The binder covers a mixed surface on an HTH LytTR-type domain-containing protein from Spirosomataceae: the hydrophobic side of a helix near the C-terminus, together with neighboring strands and loops.

Target sequence: MKTLNKEQLIHVGARKLIPPNDILMLKADVNYTEVFLMDGSKILSSTTIGTIEKRLDGFDFFRVNRSTVVNLKFLDKCSIFSQKSLISVSVNQGQKKLKIAVSRRRQANLSEFLQNKLFVL

Starting minibinder: NELEEILIEILKEIEGMSNKEARRDAKLAILILLYNVKDKGVKYSKEDIKKWYEETKKEIEEEYKKRNQ

In silico complex, binder last:
């Protein structure tokens, strides 16, 4: 479990500081990163997704494919879908469920991440 | 926690699956549930978990059966 000494805000670009718990996910677009917030709004940032991901080190965010980082705090159950050989995970945004594909390479990494977090070895 | 124990037992059962890709997918699904229970405190009914697991296992097995044709 992550421990924070004080409430921490993360700079997501566009001169905005956002608490990690308000961030649902990040999605890379051609020219910017979309920072999806739990209230349904988005921040459009010229900061790269990888840079914001690094600033979120120490929080339970995970890169599930080339373009998407999800906040595992809002992760729901895993859904198995046959399309394109990918598993989808669901993230909850209030009462809405968003399905996000987890790339095959990232499935193993996510399993390892979760296993290490759960079984303190 | 009884629910954690059920999920851990399911995880052990999954390690006995012969299809490598089915095992990988099932393992991730159970780890997500275990994370939700243990780390986030989500409460699931034991009956819902068992039903979900049997349905998910069946779906995974059918998916990889199709791909191996």

All structures and binding effects here are computed, and none has been measured. The binder's second helix lies across the target, with its first and third helices at the margins. Each candidate is made from the best design so far, the incumbent, and compared with it. Substitutions are always in the binder.

The first candidate, p.Ala29Gly + p.Trp52Phe + p.Glu63Met, scores above the starting design and becomes the incumbent. Positions 29 and 52 only graze target Cys78, before and after. In the third helix, Met63 keeps the glutamate's contact with target Ser82 and adds Ser85, while binder Glu59 gains contact with target Ile80 and a hydrogen bond to Ser82. That helix may be seated better, but no single substitution can take the credit.

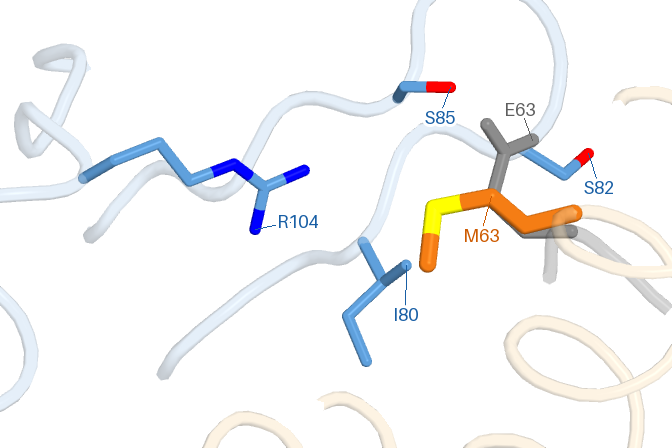
Position 63 in p.Glu63Met, with the old side chain gray, the new one orange, and target Ile80, Ser82, Ser85 and Arg104 blue. Dashes in these pictures mark polar contacts in a single prediction; the discussion ignores those that don't recur across predictions.

The combination p.Asp25Trp + p.Tyr35Gln + p.Arg67Gln is strongly disfavored by the calculation. In the incumbent, Asp25 rests on target Ile87, Tyr35 hydrogen-bonds to target Asp60 amid Leu72, Leu114, Lys117 and Leu118, and Arg67 sits near the like-charged target Arg104. The candidate has no reliable placement, so crowding at 25 and lost hydrophobic surface at 35 are only possibilities.

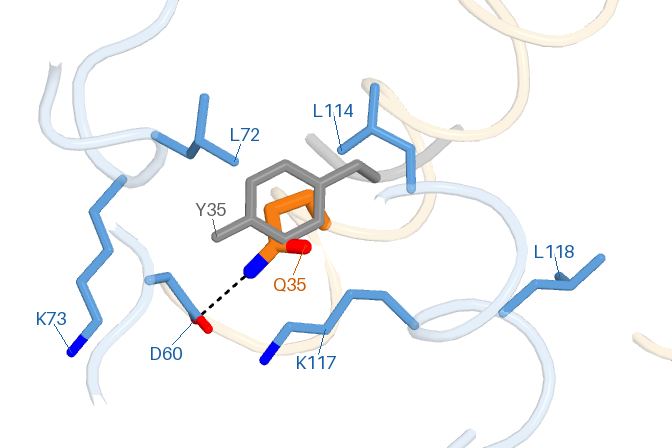
The site of p.Tyr35Gln, with target Asp60, Leu72, Leu114 and Leu118.

With p.Leu34Asn + p.Lys40Met + p.Lys66Arg, the design ranks far worse, and the binder moves on the target. Asn34 keeps the leucine's contact with target Leu118 but loses Phe119. Lys40 hydrogen-bonds to the backbone of target Leu72, Lys73 and Leu75, whereas methionine, lacking a side-chain donor, finds no lasting partner. Position 66 gives up only a faint touch on target Gln83, making the other two likelier causes.

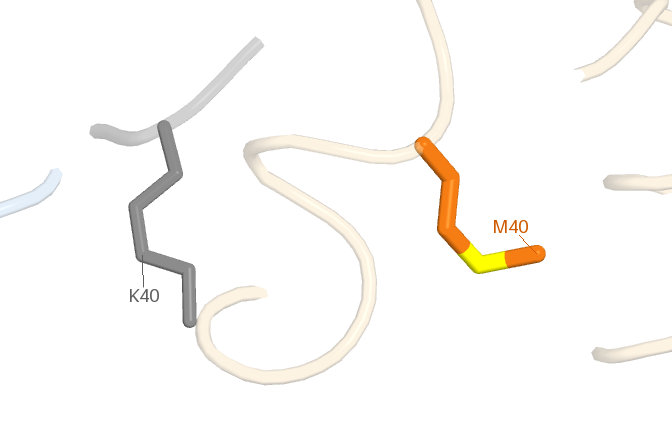
The p.Lys40Met substitution, with the old binder overlaid on the new pose and no target residue near enough to draw.

On its own, p.Ile8Lys in the first helix is predicted to bind worse. Lysine still lies against target Phe119, as isoleucine does, but the binder repositions, and its Asp25 and Ile32 lose target Ile87 and Cys78, respectively. The local contact does not explain that movement.

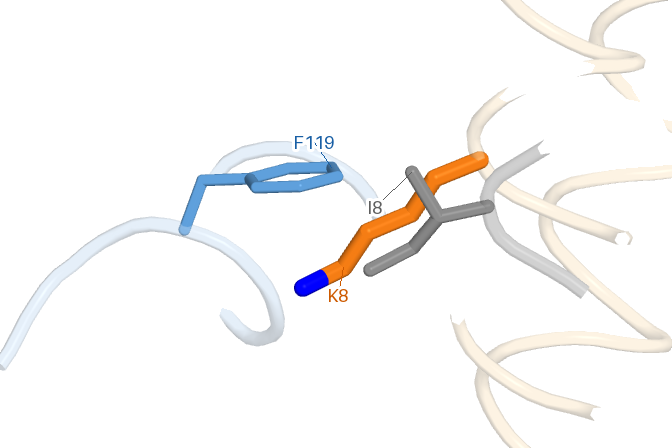
The p.Ile8Lys substitution beside target Phe119.

The single substitution p.Tyr35Leu scores about level with the incumbent, which stays. Leucine retains target Lys117 and Leu118 but gives up Leu72, Leu114 and the hydrogen bond to Asp60. Meanwhile, binder Asp39 gains a salt bridge to target Lys117. The tyrosine's hydrogen bond thus seems dispensable here, perhaps because the new pairing compensates.

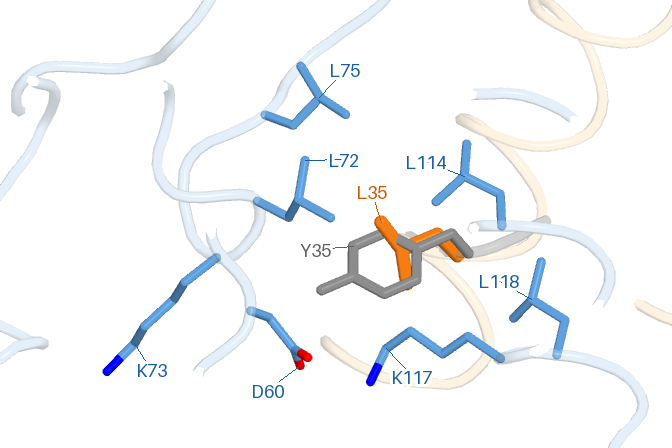
The p.Tyr35Leu substitution among target Asp60, Leu72, Leu114, Lys117 and Leu118.

The calculation favors p.Ile8Lys + p.Asn19Phe + p.Gly29Ser + p.Asp39Leu, and all four are carried forward. Asp39 sits near target Asp60, like charge against like; Leu39 removes that charge and leans on target Lys117, whose long side chain offers hydrocarbon surface. Ser29 brushes target Ile80 as well as Cys78, Lys8 now only skims target Phe119, and loop position 19 stays off the interface. Relief of repulsion is a plausible, unisolated explanation. Lys8 is disfavored alone, so it may just be a passenger.

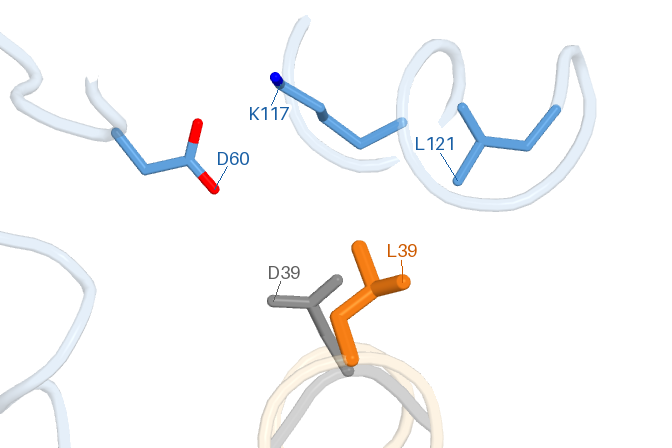
The p.Asp39Leu substitution with target Asp60, Lys117 and Leu121.

The set p.Tyr35Ile + p.Asn36Leu + p.Lys40Asp + p.Arg67Asn scores far below the new incumbent and yields no trustworthy complex. It removes the groups that hydrogen-bond from Tyr35 to target Asp60, from Asn36 to the backbone of target Asp76, and from Lys40 to the target's loop backbone. Arg67 has only a slight contact with target Ser85 to lose. The charge reversal at 40 is a reasonable suspect, since aspartate cannot donate to backbone carbonyls.

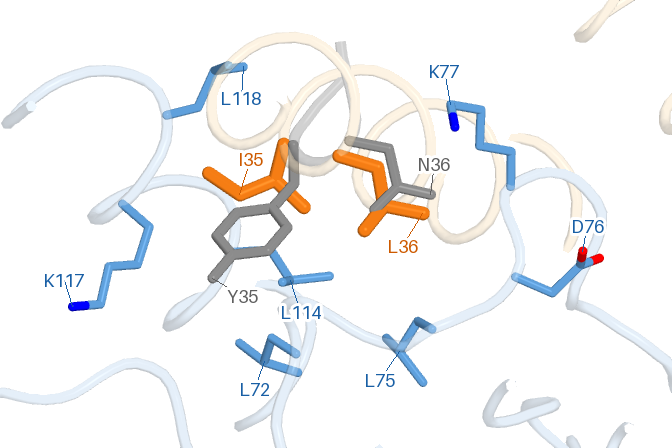
The sites of p.Tyr35Ile + p.Asn36Leu, with target Leu72, Leu75, Asp76, Lys77 and Leu114.

By itself, p.Lys40Tyr is predicted to bind much worse. Tyrosine still touches target Lys73 and makes a hydrogen bond to Asp60, but the bonds to the backbone of Leu72, Lys73 and Leu75 disappear. Lysine's ammonium group can serve several carbonyls at once, which probably explains why neither a hydroxyl nor the earlier methionine and aspartate stands in for it.

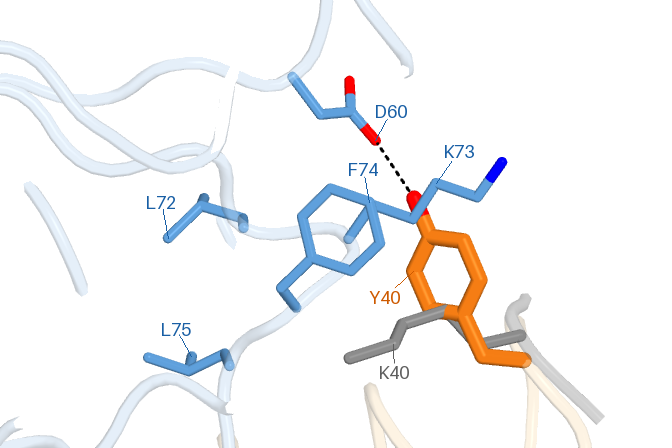
The p.Lys40Tyr substitution by target Asp60, Leu72, Lys73 and Leu75.

The candidate p.Ala22Gly ranks better and takes over as incumbent. Neither residue at this second-helix position holds a contact with the target. Elsewhere, binder Asp25 gains target Ile80 and a hydrogen bond to Gln107, and binder Glu59 bonds to the backbone of target Ser82, although Met63 loses that serine. The effect appears indirect, perhaps a small adjustment in how the helices settle.

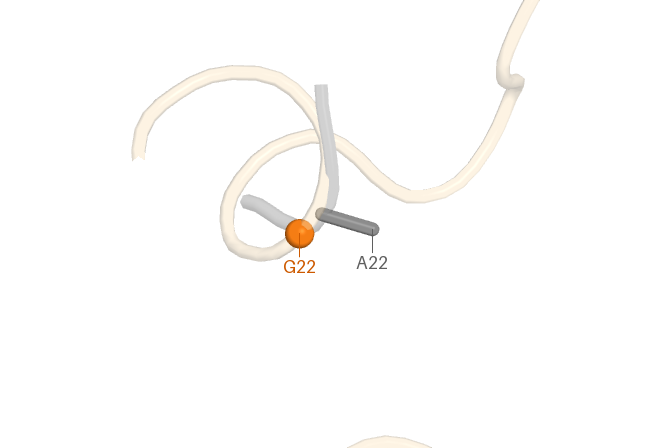
The p.Ala22Gly substitution, with no target residue close enough to draw.

Together, p.Leu28Ile + p.Ile32Val + p.Glu62Gln score below the incumbent. Position 28 expands from target Leu110 to Cys78, Gln107 and Ser111 as well, and position 32 adds target Lys77 and Cys78 to Leu75. Position 62 remains marginal to target Ser82. However, binder Asp25 loses its hydrogen bond to target Gln107, and the wider contact evidently need not mean a better fit.

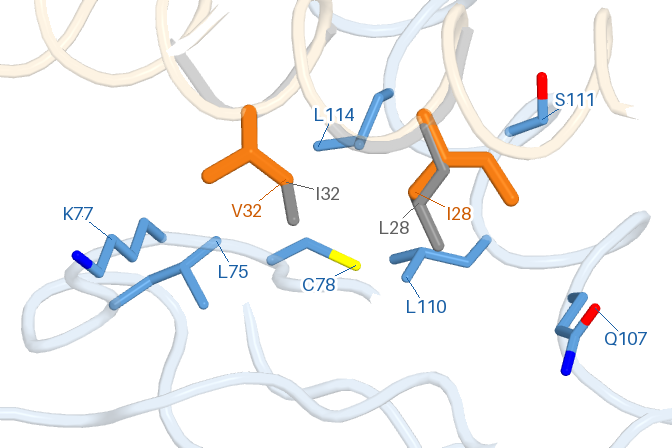
The p.Leu28Ile + p.Ile32Val pair against target Leu75, Lys77, Cys78, Gln107, Leu110 and Ser111.

The calculation heavily disfavors p.Lys8Glu + p.Leu28Met + p.Phe52Ser + p.Thr56Ser. Position 8 still skims target Phe119, and Met28 reaches beyond target Leu110 to Val102 and Gln107. Ser52 loses the phenylalanine's contact with target Lys77, while position 56 trades a graze of target Ile80 for Phe81. The binder sits differently, with Asp25 leaving target Ile80 and Ile87. Shrinking two third-helix residues may undermine its support.

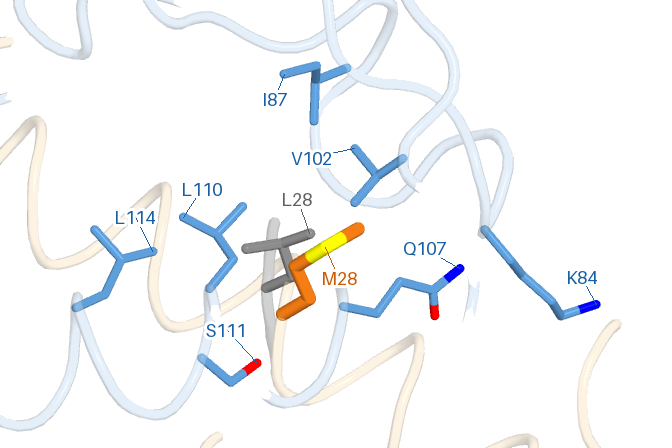
The p.Leu28Met substitution with target Ile87, Val102, Gln107 and Leu110.

For p.Arg24Tyr + p.Lys27Asp + p.Glu59Leu, predicted binding is far worse, again with a displaced binder. Tyr24 removes a positive charge near target Arg104 but makes only glancing contact with Ile80 and Ser82. Position 27 swaps its hydrogen bond from target Gln115 to Ser111. Leu59 loses the glutamate's hold on target Ile80 and Ser82 entirely. The lost polar contacts may outweigh any relief of repulsion.

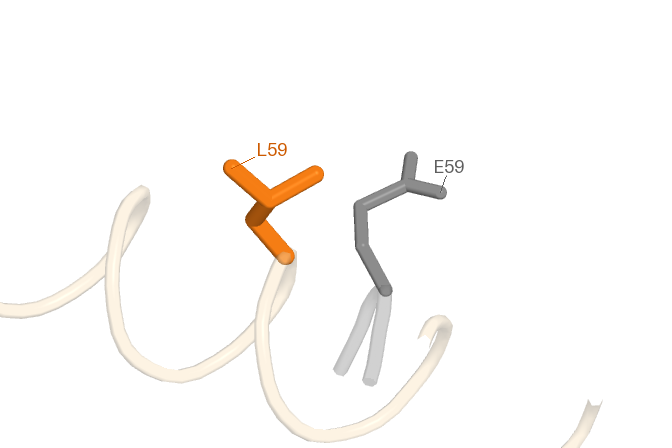
The p.Glu59Leu substitution, with the old binder overlaid on the new pose and no target residue within drawing range.

The lone substitution p.Leu31Met ranks far worse. Leucine sits against Ser111, Leu114 and Gln115 of the target helix. Methionine keeps the latter two but leaves Ser111 and extends toward Leu118 and Phe119, while binder Asp25 loses its bond to target Gln107. Both side chains are hydrophobic, so the site probably selects for leucine's compact, branched shape.

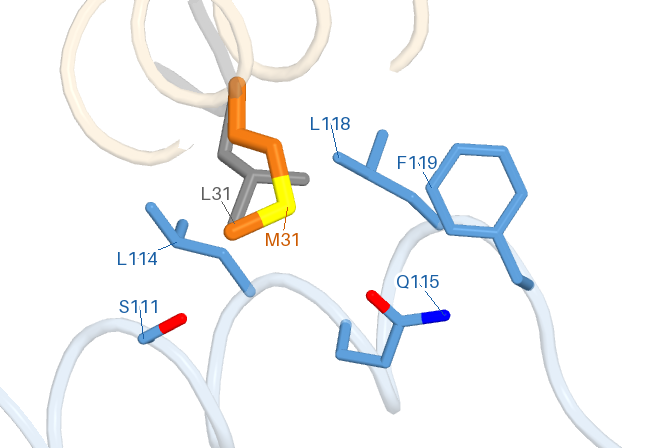
The p.Leu31Met substitution along target Ser111, Leu114, Gln115, Leu118 and Phe119.

The candidate p.Leu11His + p.Asp25Asn + p.Tyr35Met + p.Glu62Arg is disfavored by the calculation. His11 touches target Phe119 more fully than leucine does, and position 62 stays peripheral to target Ser82. Asn25 keeps target Ile80 and Ile87 but drops the bond to Gln107. Met35 keeps the tyrosine's hydrophobic neighbors and adds target Leu75, without bonding to Asp60. Since leucine is tolerated at 35 in an earlier background, that missing bond is a doubtful explanation alone.

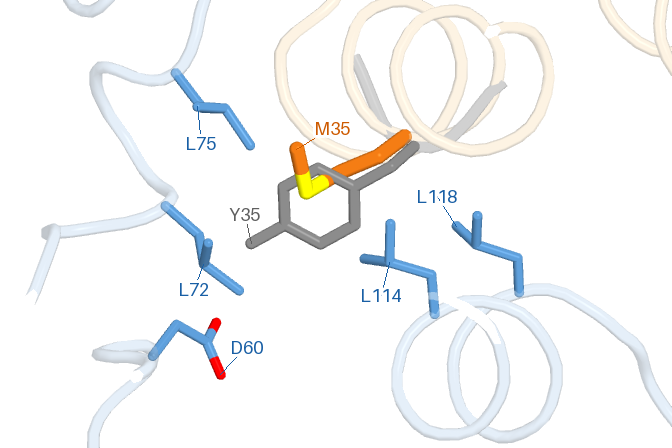
The p.Tyr35Met substitution with target Asp60, Leu72, Leu75, Leu114 and Leu118.

A design with p.Lys27Gly + p.Leu34Phe + p.Glu59Gln also scores below the incumbent. Gly27 has no side chain to bond to target Gln115 and may loosen its own helix. Phe34 preserves the leucine's contacts with target Leu118 and Phe119. Gln59 stays on target Ile80 but loses the hydrogen bonds to Ser82, hinting that the carboxylate matters.

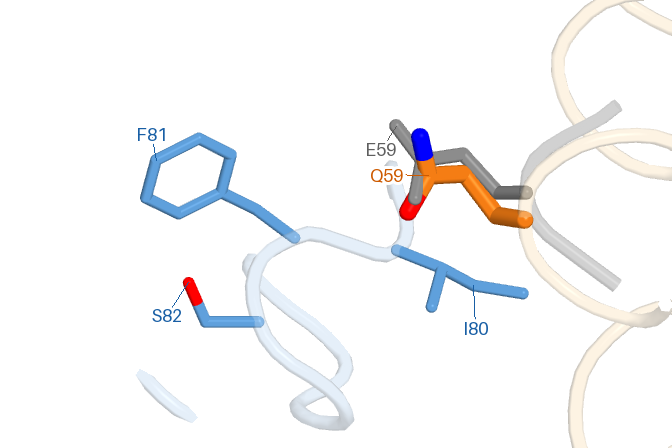
The p.Glu59Gln substitution near target Ile80, Phe81 and Ser82.

Taken alone, p.Leu34Glu is predicted to bind much worse. Like the earlier asparagine, glutamate keeps target Leu118 but loses Phe119. Binder Lys27 and Lys38 also lose their hydrogen bonds to target Gln115 and the Leu118 backbone, respectively. A charged group is presumably costly against this hydrophobic patch.

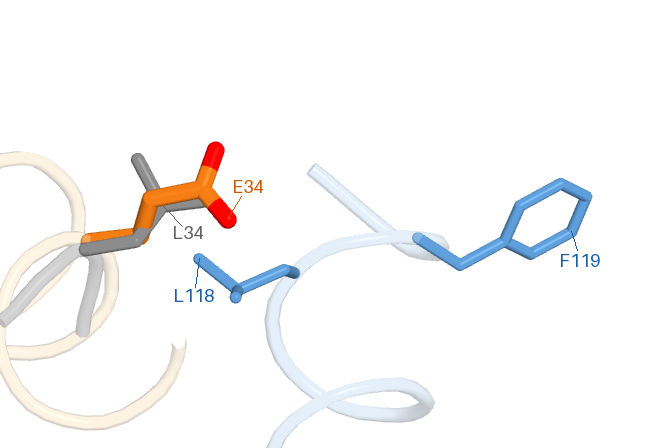
The p.Leu34Glu substitution facing target Leu118 and Phe119.

The combination p.Leu28Met + p.Ser29Thr + p.Leu31Arg + p.Leu34Phe ranks far worse, with no dependable binding arrangement. The original residues meet target Leu110, Cys78, Leu114 and Phe119, respectively, so much of the central face changes at once. Arg31 is a likely offender, putting a long, charged side chain where even methionine is disfavored.

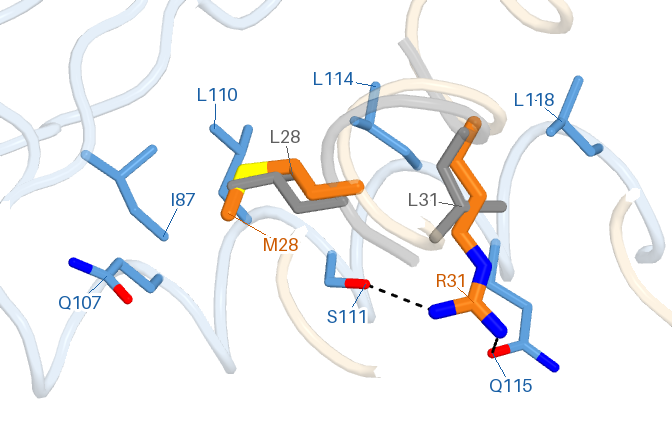
The sites of p.Leu31Arg + p.Leu28Met, with target Gln107, Leu110, Ser111, Leu114 and Gln115.

The candidate p.Leu11Arg + p.Leu28Tyr + p.Leu39Met scores far below the incumbent. Arg11 loses a faint contact with target Phe119, and Met39 moves from target Lys117 to Leu121. Tyr28 keeps target Leu110 and spreads onto Cys78 and Gln107, while binder Asp25, Lys27 and Ser29 lose target Ile87, Gln115 and Cys78, respectively. The ring may disturb its neighbors, though its effect is not isolated.

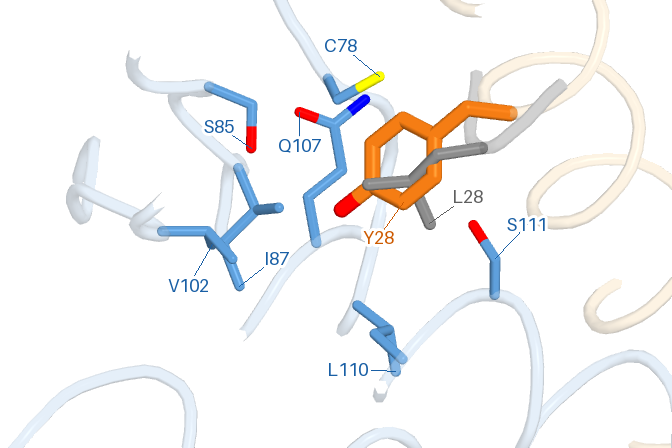
The p.Leu28Tyr substitution among target Cys78, Ile87, Gln107 and Leu110.

The best design overall carries p.Ile8Lys + p.Asn19Phe + p.Ala22Gly + p.Ala29Ser + p.Asp39Leu + p.Trp52Phe + p.Glu63Met. It ranks far better than the start, and its interface is confidently predicted.

Final sequence: NELEEILKEILKEIEGMSFKEGRRDAKLSILILLYNVKLKGVKYSKEDIKKFYEETKKEIEEMYKKRNQ

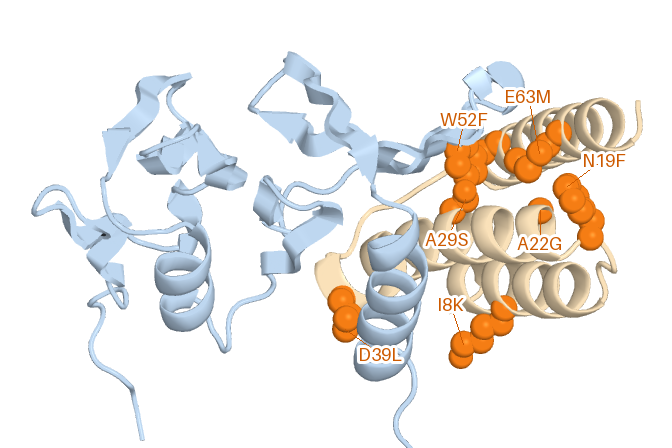
The final complex, with the target pale blue, the binder pale orange, and side chains that differ from the start as orange spheres.

The predictions favor a binder whose second helix presents a closely fitted hydrophobic face and a lysine at 40 to bond with the backbone of target Leu72, Lys73 and Leu75. Single substitutions most clearly support that lysine, Leu31 against target Leu114, and a nonpolar residue, preferably leucine, at 34 against target Leu118 and Phe119. Position 35 accepts tyrosine or, in the background tested, leucine. Glycine is preferred to alanine at 22, apparently indirectly.

Evidence from combined substitutions is weaker, but it favors Leu28 on target Leu110, Ile32 on target Leu75, and leucine over aspartate at 39, near target Asp60 and Lys117. It also supports keeping binder Asp25, Lys27 and Glu59 as hydrogen-bond partners for target Gln107, Gln115 and Ser82, respectively. The calculations argue against replacing Lys40, putting charge on the hydrophobic face, or lengthening side chains at 28 and 31 merely to touch more of the target.